Designing a minibinder against an ANTAR domain-containing protein

The target, an ANTAR domain-containing protein from Actinomycetota (possibly just one domain of it), has the sequence MSTNQSHRNDPSWLAELATAIAERGLDEREADVVVLANQLHCEGNRQLVLDIVRDRTQPTIARERAFGVMHGIALAGRTSHRSVAA

The starting design, a 91-residue minibinder, has the sequence SKIDRIRRLLNSGSKEDAVKAVILFNTLEVENDEIKKEELKEIIRLILEFLIKIKNESAFNFFIGTIEFNNPEDSEEIAEIIKEFYKKRSQ

The predicted pose of the binder on its target:
């Protein structure tokens, strides 16, 4: 599938980022995680998730769980734009 | 199927393939493919069991987040599974 977002959030890049974090933890790619969080816009409880991911004062456990949620949000946004190919 | 690929990755037993299984699972949930609830719960349990076995805390935490995101309608059943595996990990 091709991406059609204005910023190149390549599906392989999202998978590579998640793989790196799942293998080696959040600190490995913290700058990239912050960039992704800043590109996403959410409301309510989902915005809280993005805030937790970016907040270095939060426990690593909470930040890594929040990244799992954030990764799902990013994938859902990518999936909803794939209708251009259909 | 993606579920069959996940099972094969977990059966390989490698740490790298377990992470691949976690990532593949997240794409499965986001796409909302035709997944039976019982099959979904079984796969969640298999992944959690393996992540505890290999002691990969970051993958475990990440996966908890992904299943929480993907299963709001089944949250009570998923929450019970998550509680079960937190107990297993702490023991």
């Amino acid at each position: 599938m091709s991406t059609n977002q204005s910023h190149r959030n390549d599906p392989s890049w999202l998978a590579e980022l998640a793989t790196a974090i799942a293998e080696r933890g959040l600190d490995e790619r913290e700058a990239d995680v912050v960039v992704l969080a800043n590109q996403l816009h959410c409301e309510g409880n989902r915005q809280l998730v993005l805030d937790i991911v970016r907040d270095r004062t939060q426990p690593t456990i909470a930040r890594e769980r929040a990244f799992g949620v954030m990764h799902g949000i990013a994938l859902a946004g990518r999936t909803s734009h794939r209708s251009v190919a259909a | 199927s993606k579920i069959d690929r996940i099972r094969r990755l977990l059966n390989s037993g490698s740490k790298e393939d377990a992470v691949k299984a976690v990532i593949l699972f997240n794409t499965l949930e986001v796409e909302n493919d035709e997944i039976k609830k019982e099959e979904l719960k079984e796969i969640i349990r298999l992944i959690l069991e393996f992540l505890i076995k290999i002691k990969n805390e970051s993958a475990f935490n990440f996966f908890i987040g992904t299943i929480e995101f993907n299963n709001p309608e089944d949250s009570e059943e998923i929450a019970e599974i998550i509680k079960e595996f937190y107990k297993k990990r702490s023991q």

The site consists mainly of two helical stretches of the target. One runs from Ala15 to Arg24, with Gly25 in the loop beyond it, and the other from Ile61 to Ala76. The binder faces them chiefly with its second and fourth helices. Every structure and binding effect described here is a computational prediction, not a measurement. All substitutions are in the binder, and each variant is built on and compared with the current lead, the best design so far.

1. What does N26L do in the binder's second helix? Predicted binding is sharply reduced. Asn26 hydrogen-bonds to target His71 and rests against target Leu75, whereas the leucine variant cannot be placed on the target with confidence. Leucine is similar in size but has no polar side-chain atoms, so the missing hydrogen bond is a plausible cause.

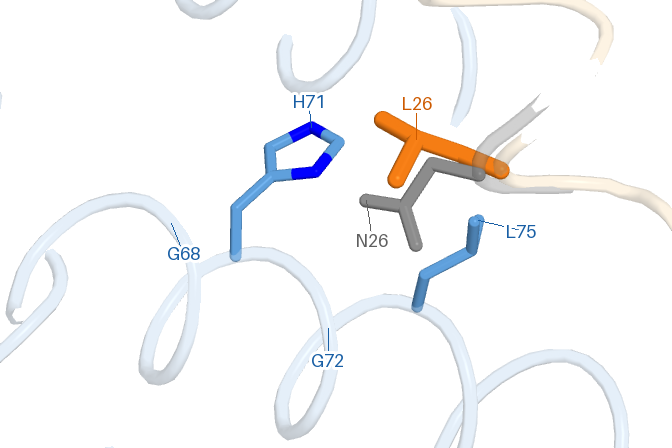
N26L is shown near target Gly68, His71, Gly72 and Leu75, with the old side chain gray, the new one orange and the target's residues blue. Here and below, any dashes link polar atoms that lie close in one sampled model; the text counts only contacts that most of the models share.

2. What happens when E68K reverses a charge in the fourth helix? The predicted effect is negative. Glu68 forms a salt bridge with target Arg65, while lysine finds no lasting partner, and the backbone hydrogen bond between binder Ala59 and target Ala22 also disappears. A positive side chain is probably unwelcome beside the arginine.

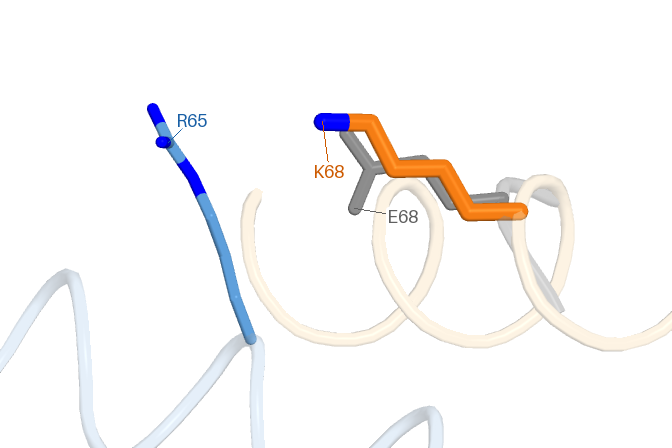
E68K is shown with target Arg65.

3. How does A59G, near the start of the fourth helix, fare? Predicted binding is improved, and the variant becomes the current lead. Ala59 both presses against target Ala22 and shares a backbone hydrogen bond with it. Glycine gives up the packing but keeps the bond. Although glycine usually costs a helix some stability, removing the methyl group may let the two backbones meet more comfortably.

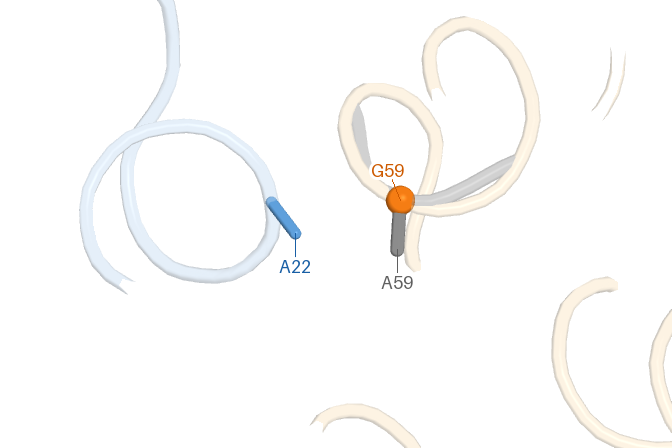
A59G is shown with target Ala22.

4. Does V30A, in a binder loop, make a difference? Predicted binding is essentially unchanged, and the substitution is not kept. Neither valine nor alanine stays in touch with the target, so trimming this side chain has little to act on at the interface.

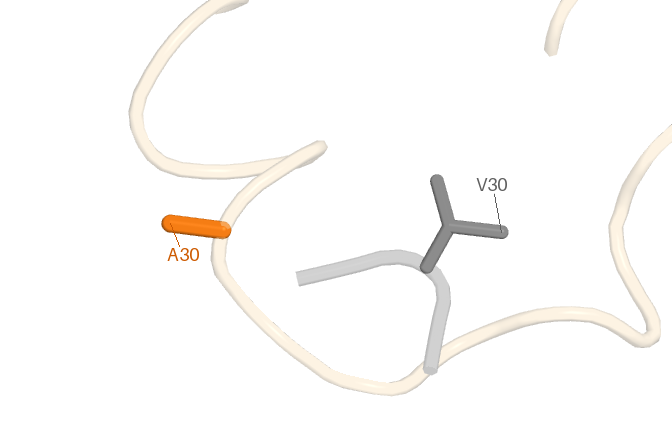
V30A is shown with the old binder laid onto the new pose and no target residue near enough to draw.

5. What about S58N, in the fourth helix? It is predicted to be harmful. Ser58 hydrogen-bonds to target Glu64. Asparagine keeps that bond and also packs against target Ala22, Gly25 and Glu64. These contacts do not explain the decline, a reminder that touching more of the target need not make a better design.

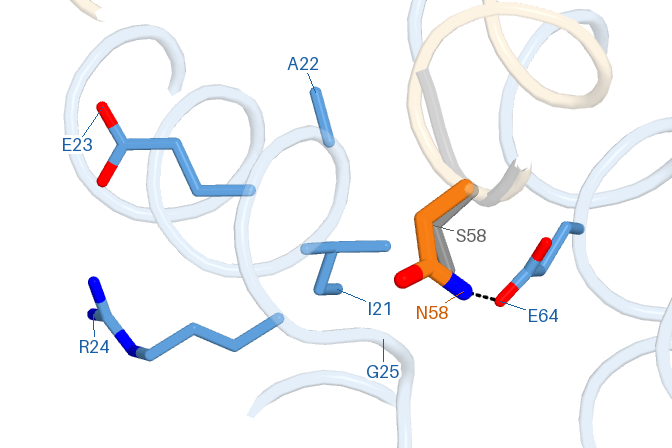
S58N is shown among target residues including Ala22, Gly25 and Glu64.

6. How does N26I/I52V/F60Y, spread over the second, third and fourth helices, compare? Predicted binding is reduced. Position 26 only grazes target His71 and Leu75, both in the current lead and in this variant, and positions 52 and 60 remain off the interface. Elsewhere, binder Tyr86 loses its hydrogen bond to target Arg65. A second hydrophobic replacement for Asn26 thus appears in a poorer design, though the other substitutions could be responsible.

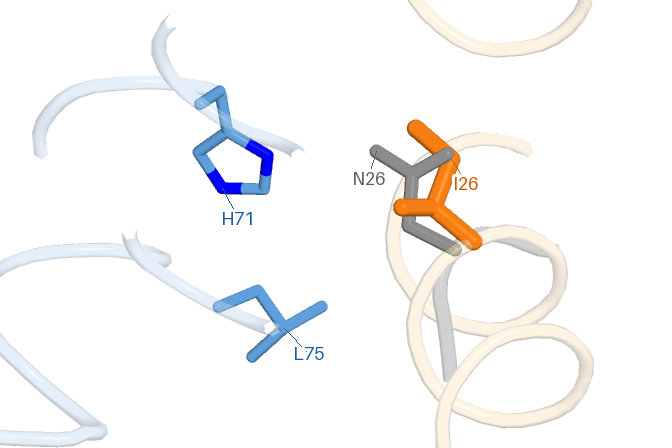
N26I is shown with target His71 and Leu75.

7. What follows from F62Q, in the fourth helix? The predicted effect is negative. Phe62 bridges the two target helices, lying against Ala18 on one and Phe67, Gly68 and His71 on the other. Glutamine hydrogen-bonds to the backbone of target Ala18 and still reaches Ala18 and Phe67, but lets go of Gly68 and His71. Binder Gly59 also loses its bond to target Ala22. A slim polar chain seems unable to fill this largely nonpolar space as the ring does.

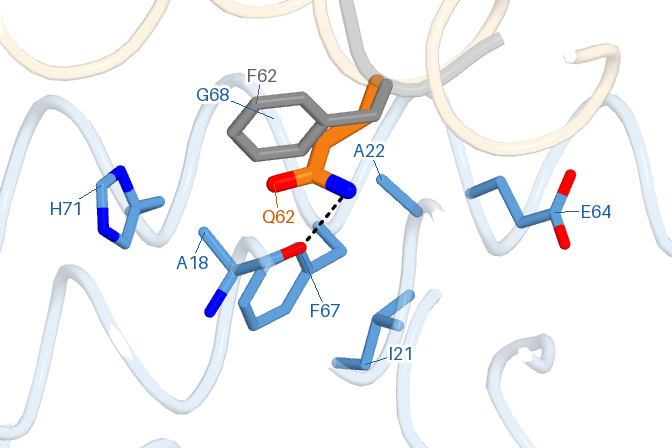
F62Q is shown among target residues including Ala18, Phe67, Gly68 and His71.

8. What does I64Q/E68G/F69Y do to the fourth helix? Together the substitutions are predicted to be harmful. Gln64 leans on target Arg65 as isoleucine does, but glycine at 68 gives up the salt bridge to that arginine. Tyr69 keeps the phenylalanine's contacts with target Val69, Gly72 and Ile73 while losing Ala76. The lost charge pair, a more flexible helix and a hydroxyl on a nonpolar patch are all possible causes.

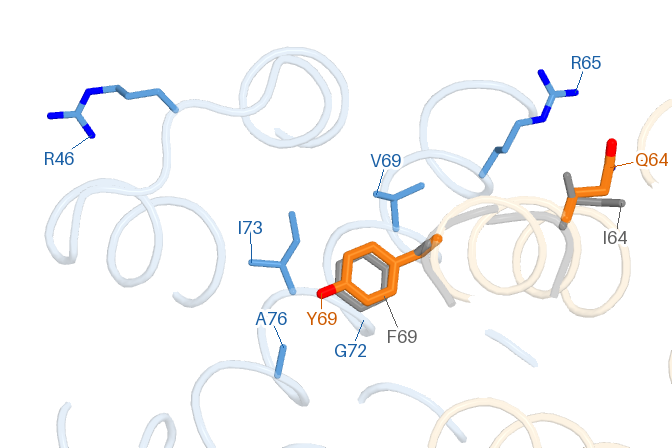
F69Y and I64Q are shown with target residues including Arg65, Val69, Gly72, Ile73 and Ala76.

9. Where does T27Q/T66A, in the second and fourth helices, lead? The predicted effect is positive, and both substitutions join the current lead. Thr27 has no regular partner, while the longer glutamine just reaches target Leu75. Thr66 packs against target Gly68, whereas alanine only brushes Gly68 and Val69. Binder Asn26 gains a hydrogen bond to the backbone of target Gly68, and binder Phe62 reaches target Ala22, though binder Phe69 leaves target Ala76. The smaller residue at 66 may make room for its neighbors, but neither substitution is tested alone.

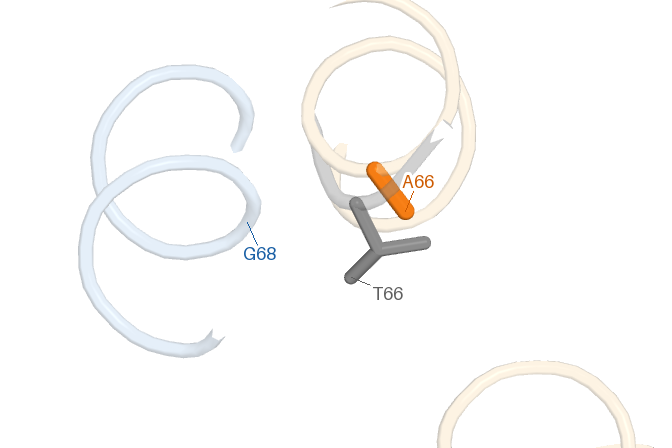
T66A is shown with target Gly68.

10. What comes of N61G/N71G, in the fourth helix and the loop after it? Predicted binding is reduced. Asn61 lies against target Ile61 and Glu64 and hydrogen-bonds to the latter, while glycine barely reaches that surface. Binder Ser58 loses its own bond to target Glu64, and binder Phe62 leaves target Ala22. Position 71 stays off the interface, so position 61 is the likelier cause, although added loop flexibility could contribute.

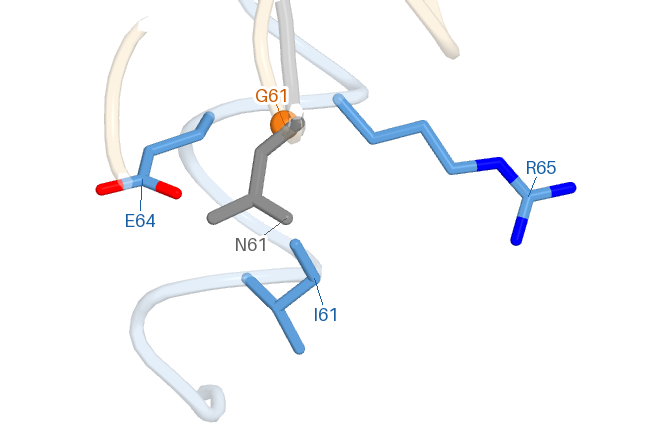
N61G is shown with target Ile61, Glu64 and Arg65.

11. How does Q27I/G59L/E68I, in the second and fourth helices, turn out? The predicted effect is strongly negative. In the current lead, Gln27 and Glu68 lightly touch target Leu75 and Val69, respectively, and Gly59 bonds to the backbone of target Ala22. The variant has no reliable bound arrangement to inspect. Crowding by leucine at 59 would fit the earlier preference for glycine over alanine, but this remains an inference.

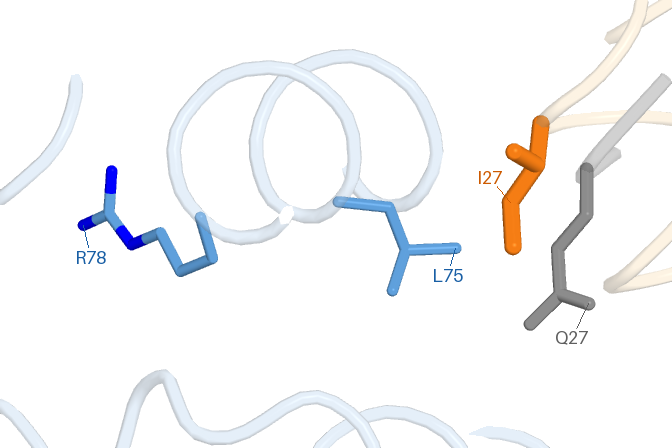
Q27I is shown with target Leu75 and Arg78.

12. What is the effect of N56F, in the loop before the fourth helix? It is predicted to be very harmful. Asn56 hydrogen-bonds to the backbone of target Ala22, whereas phenylalanine can only rest against that residue. Binder Val19 loses target Ala22 and Glu23, and binder Ile23 trades target Thr19 for Ala15. New contacts elsewhere, such as binder Phe69 with target Arg46, do not compensate. The asparagine's bond probably helps to seat this end of the interface.

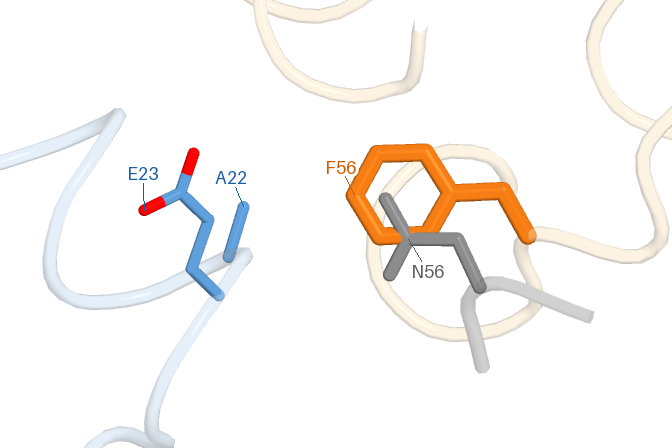
N56F is shown with target Ala22 and Glu23.

13. What does E16D/F62L/E68Q bring to the second and fourth helices? Predicted binding is greatly reduced. Glu16 only skims target Glu23, but aspartate puts its negative charge close to that acid. Leu62 keeps target Ala18, Phe67 and Gly68 while losing Ala22 and His71, and Gln68 gives up a faint contact with target Val69. Binder Asn26 and Gly59 also lose their bonds to the target backbone. Charge repulsion and a less well filled space at 62 may both contribute.

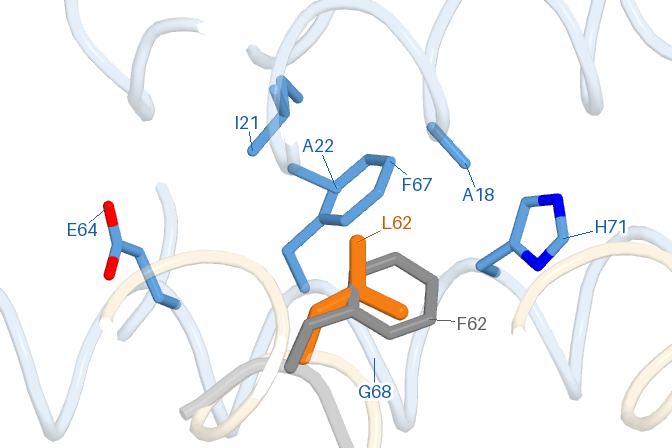
F62L is shown among target residues including Ala18, Ala22, Phe67, Gly68 and His71.

14. How does the start of the fourth helix respond to S58P? The substitution is predicted to be harmless but no real gain, so serine stays. Proline exchanges the hydrogen bond to target Glu64 for packing against target Arg24, Gly25 and Glu64. Binder Gln27 settles onto target Leu75, while binder Asn26 loses its bond to target Gly68. Proline is often tolerated in a helix's first turn, and here the gains and losses seem to balance.

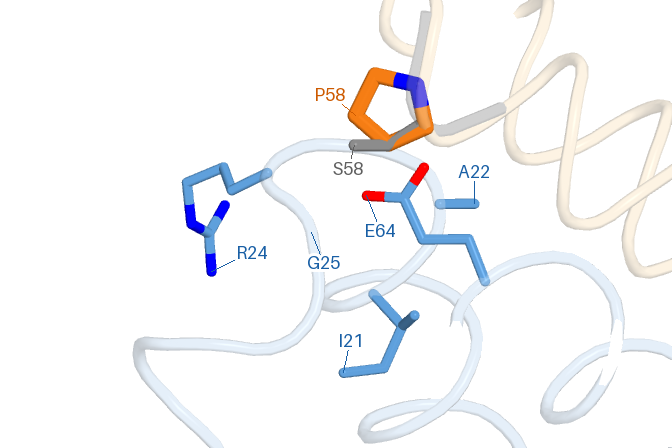
S58P is shown with target residues including Arg24, Gly25 and Glu64.

15. What about G59V/N61S, both in the fourth helix? The pair is predicted to be very harmful. Val59 loses glycine's backbone bond to target Ala22 and makes no stable contact in its place. Ser61 packs against target Ile61, Glu64 and Arg65 but lacks asparagine's hydrogen bond to Glu64. Binder Asn26 and Asn56 lose their bonds to the target backbone too. The branched valine may hold the chains apart, though the serine could share the blame.

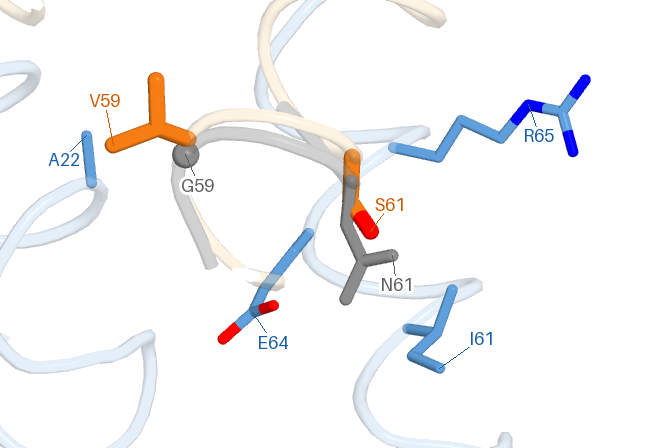
N61S and G59V are shown with target Ala22, Ile61, Glu64 and Arg65.

16. Does I64L, in the fourth helix, matter? Predicted binding is about the same, and isoleucine is retained. Both isomers lie against target Arg65, and binder Glu68 now packs against target Val69. The exact branching at position 64 appears unimportant.

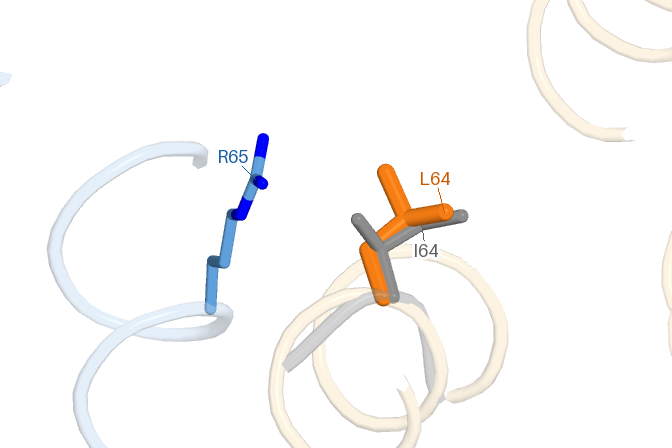
I64L is shown with target Arg65.

17. What does E16K/I23V/I47M do in the second and third helices? Predicted binding is improved, and all three substitutions enter the current lead. Lys16, like glutamate, only grazes target Glu23, but its charge is now complementary. Ile23 contacts target Ala18, Thr19 and His71, while the smaller valine keeps only Ala18. Position 47 remains off the interface. Binder Asn26 gains packing against target Gly72, and binder Gln27 against target Leu75. Relieved repulsion or a better seated second helix could explain the gain, but no single substitution can be credited.

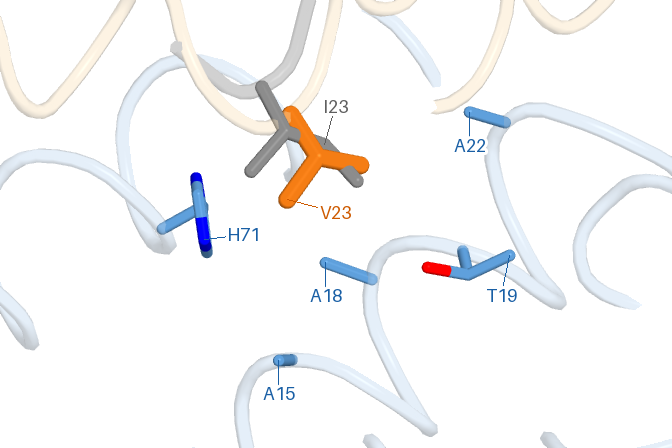
I23V is shown with target residues including Ala18, Thr19 and His71.

18. How does K16R/N61G, in the second and fourth helices, compare? The predicted effect is negative. Where lysine barely reaches target Glu23, arginine forms a salt bridge with it and packs against target Thr19. Glycine at 61 again gives up the packing on target Ile61 and Glu64 and the bond to Glu64. The binder shifts: its Lys15 engages target Ala22 and Glu23 as its Val19 leaves them. Since both variants containing N61G fare worse, losing the asparagine is the likelier cause, and arginine's own effect is unresolved.

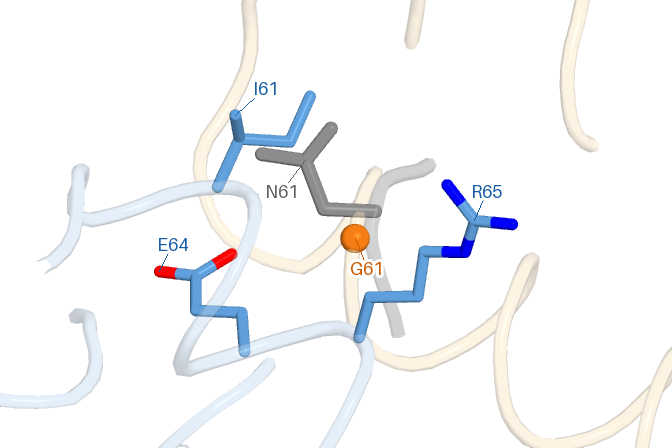
N61G is shown with target Ile61, Glu64 and Arg65.

The best design overall is variant 17, which carries E16K/I23V/T27Q/I47M/A59G/T66A relative to the start. Its predicted binding is greatly improved over the starting design, and its interface is modelled with confidence.

Its sequence is SKIDRIRRLLNSGSKKDAVKAVVLFNQLEVENDEIKKEELKEIIRLMLEFLIKIKNESGFNFFIGAIEFNNPEDSEEIAEIIKEFYKKRSQ

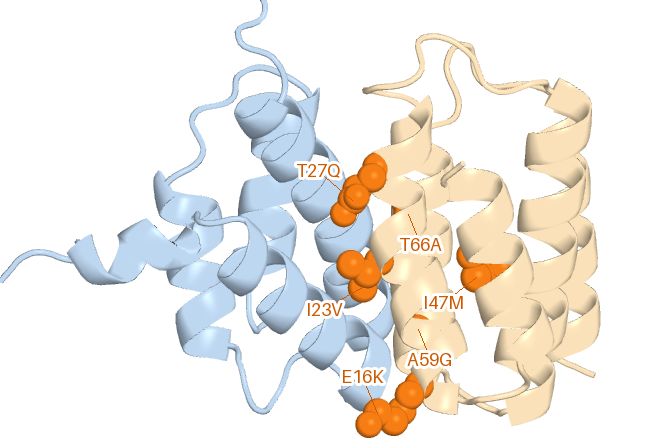
The whole final complex is shown with the target pale blue, the binder pale orange and the side chains that differ from the start as orange spheres.

What does this target want from a binder? The predictions favor a close approach to the backbone of target Ala22, with asparagine at binder position 56 and glycine at 59 supplying hydrogen bonds. They favor phenylalanine at 62, spanning the target's helices from Ala18, Ile21 and Ala22 to Phe67, Gly68 and His71. Polar contacts flank this ring: binder Asn26 bonds to target His71 and the Gly68 backbone, and binder Asn61 and Ser58 bond to target Glu64, although proline does about as well at 58.

Around this core, binder Val19 and Val23 cover the first target stretch, Phe69 covers target Val69, Gly72 and Ile73, and either isoleucine or leucine at 64 rests on target Arg65. Lysine at 16, valine at 23, glutamine at 27, methionine at 47 and alanine at 66 are supported only as parts of combinations.

The predictions disfavor leucine at 26, phenylalanine at 56, asparagine at 58, glutamine at 62 and a positive charge at 68, near target Arg65. Evidence from combined substitutions also argues against bulk at 59, shortening Asn61, leucine at 62 and an acid close to target Glu23. Overall, they favor preserving the central ring and its surrounding hydrogen bonds over simply adding contacts.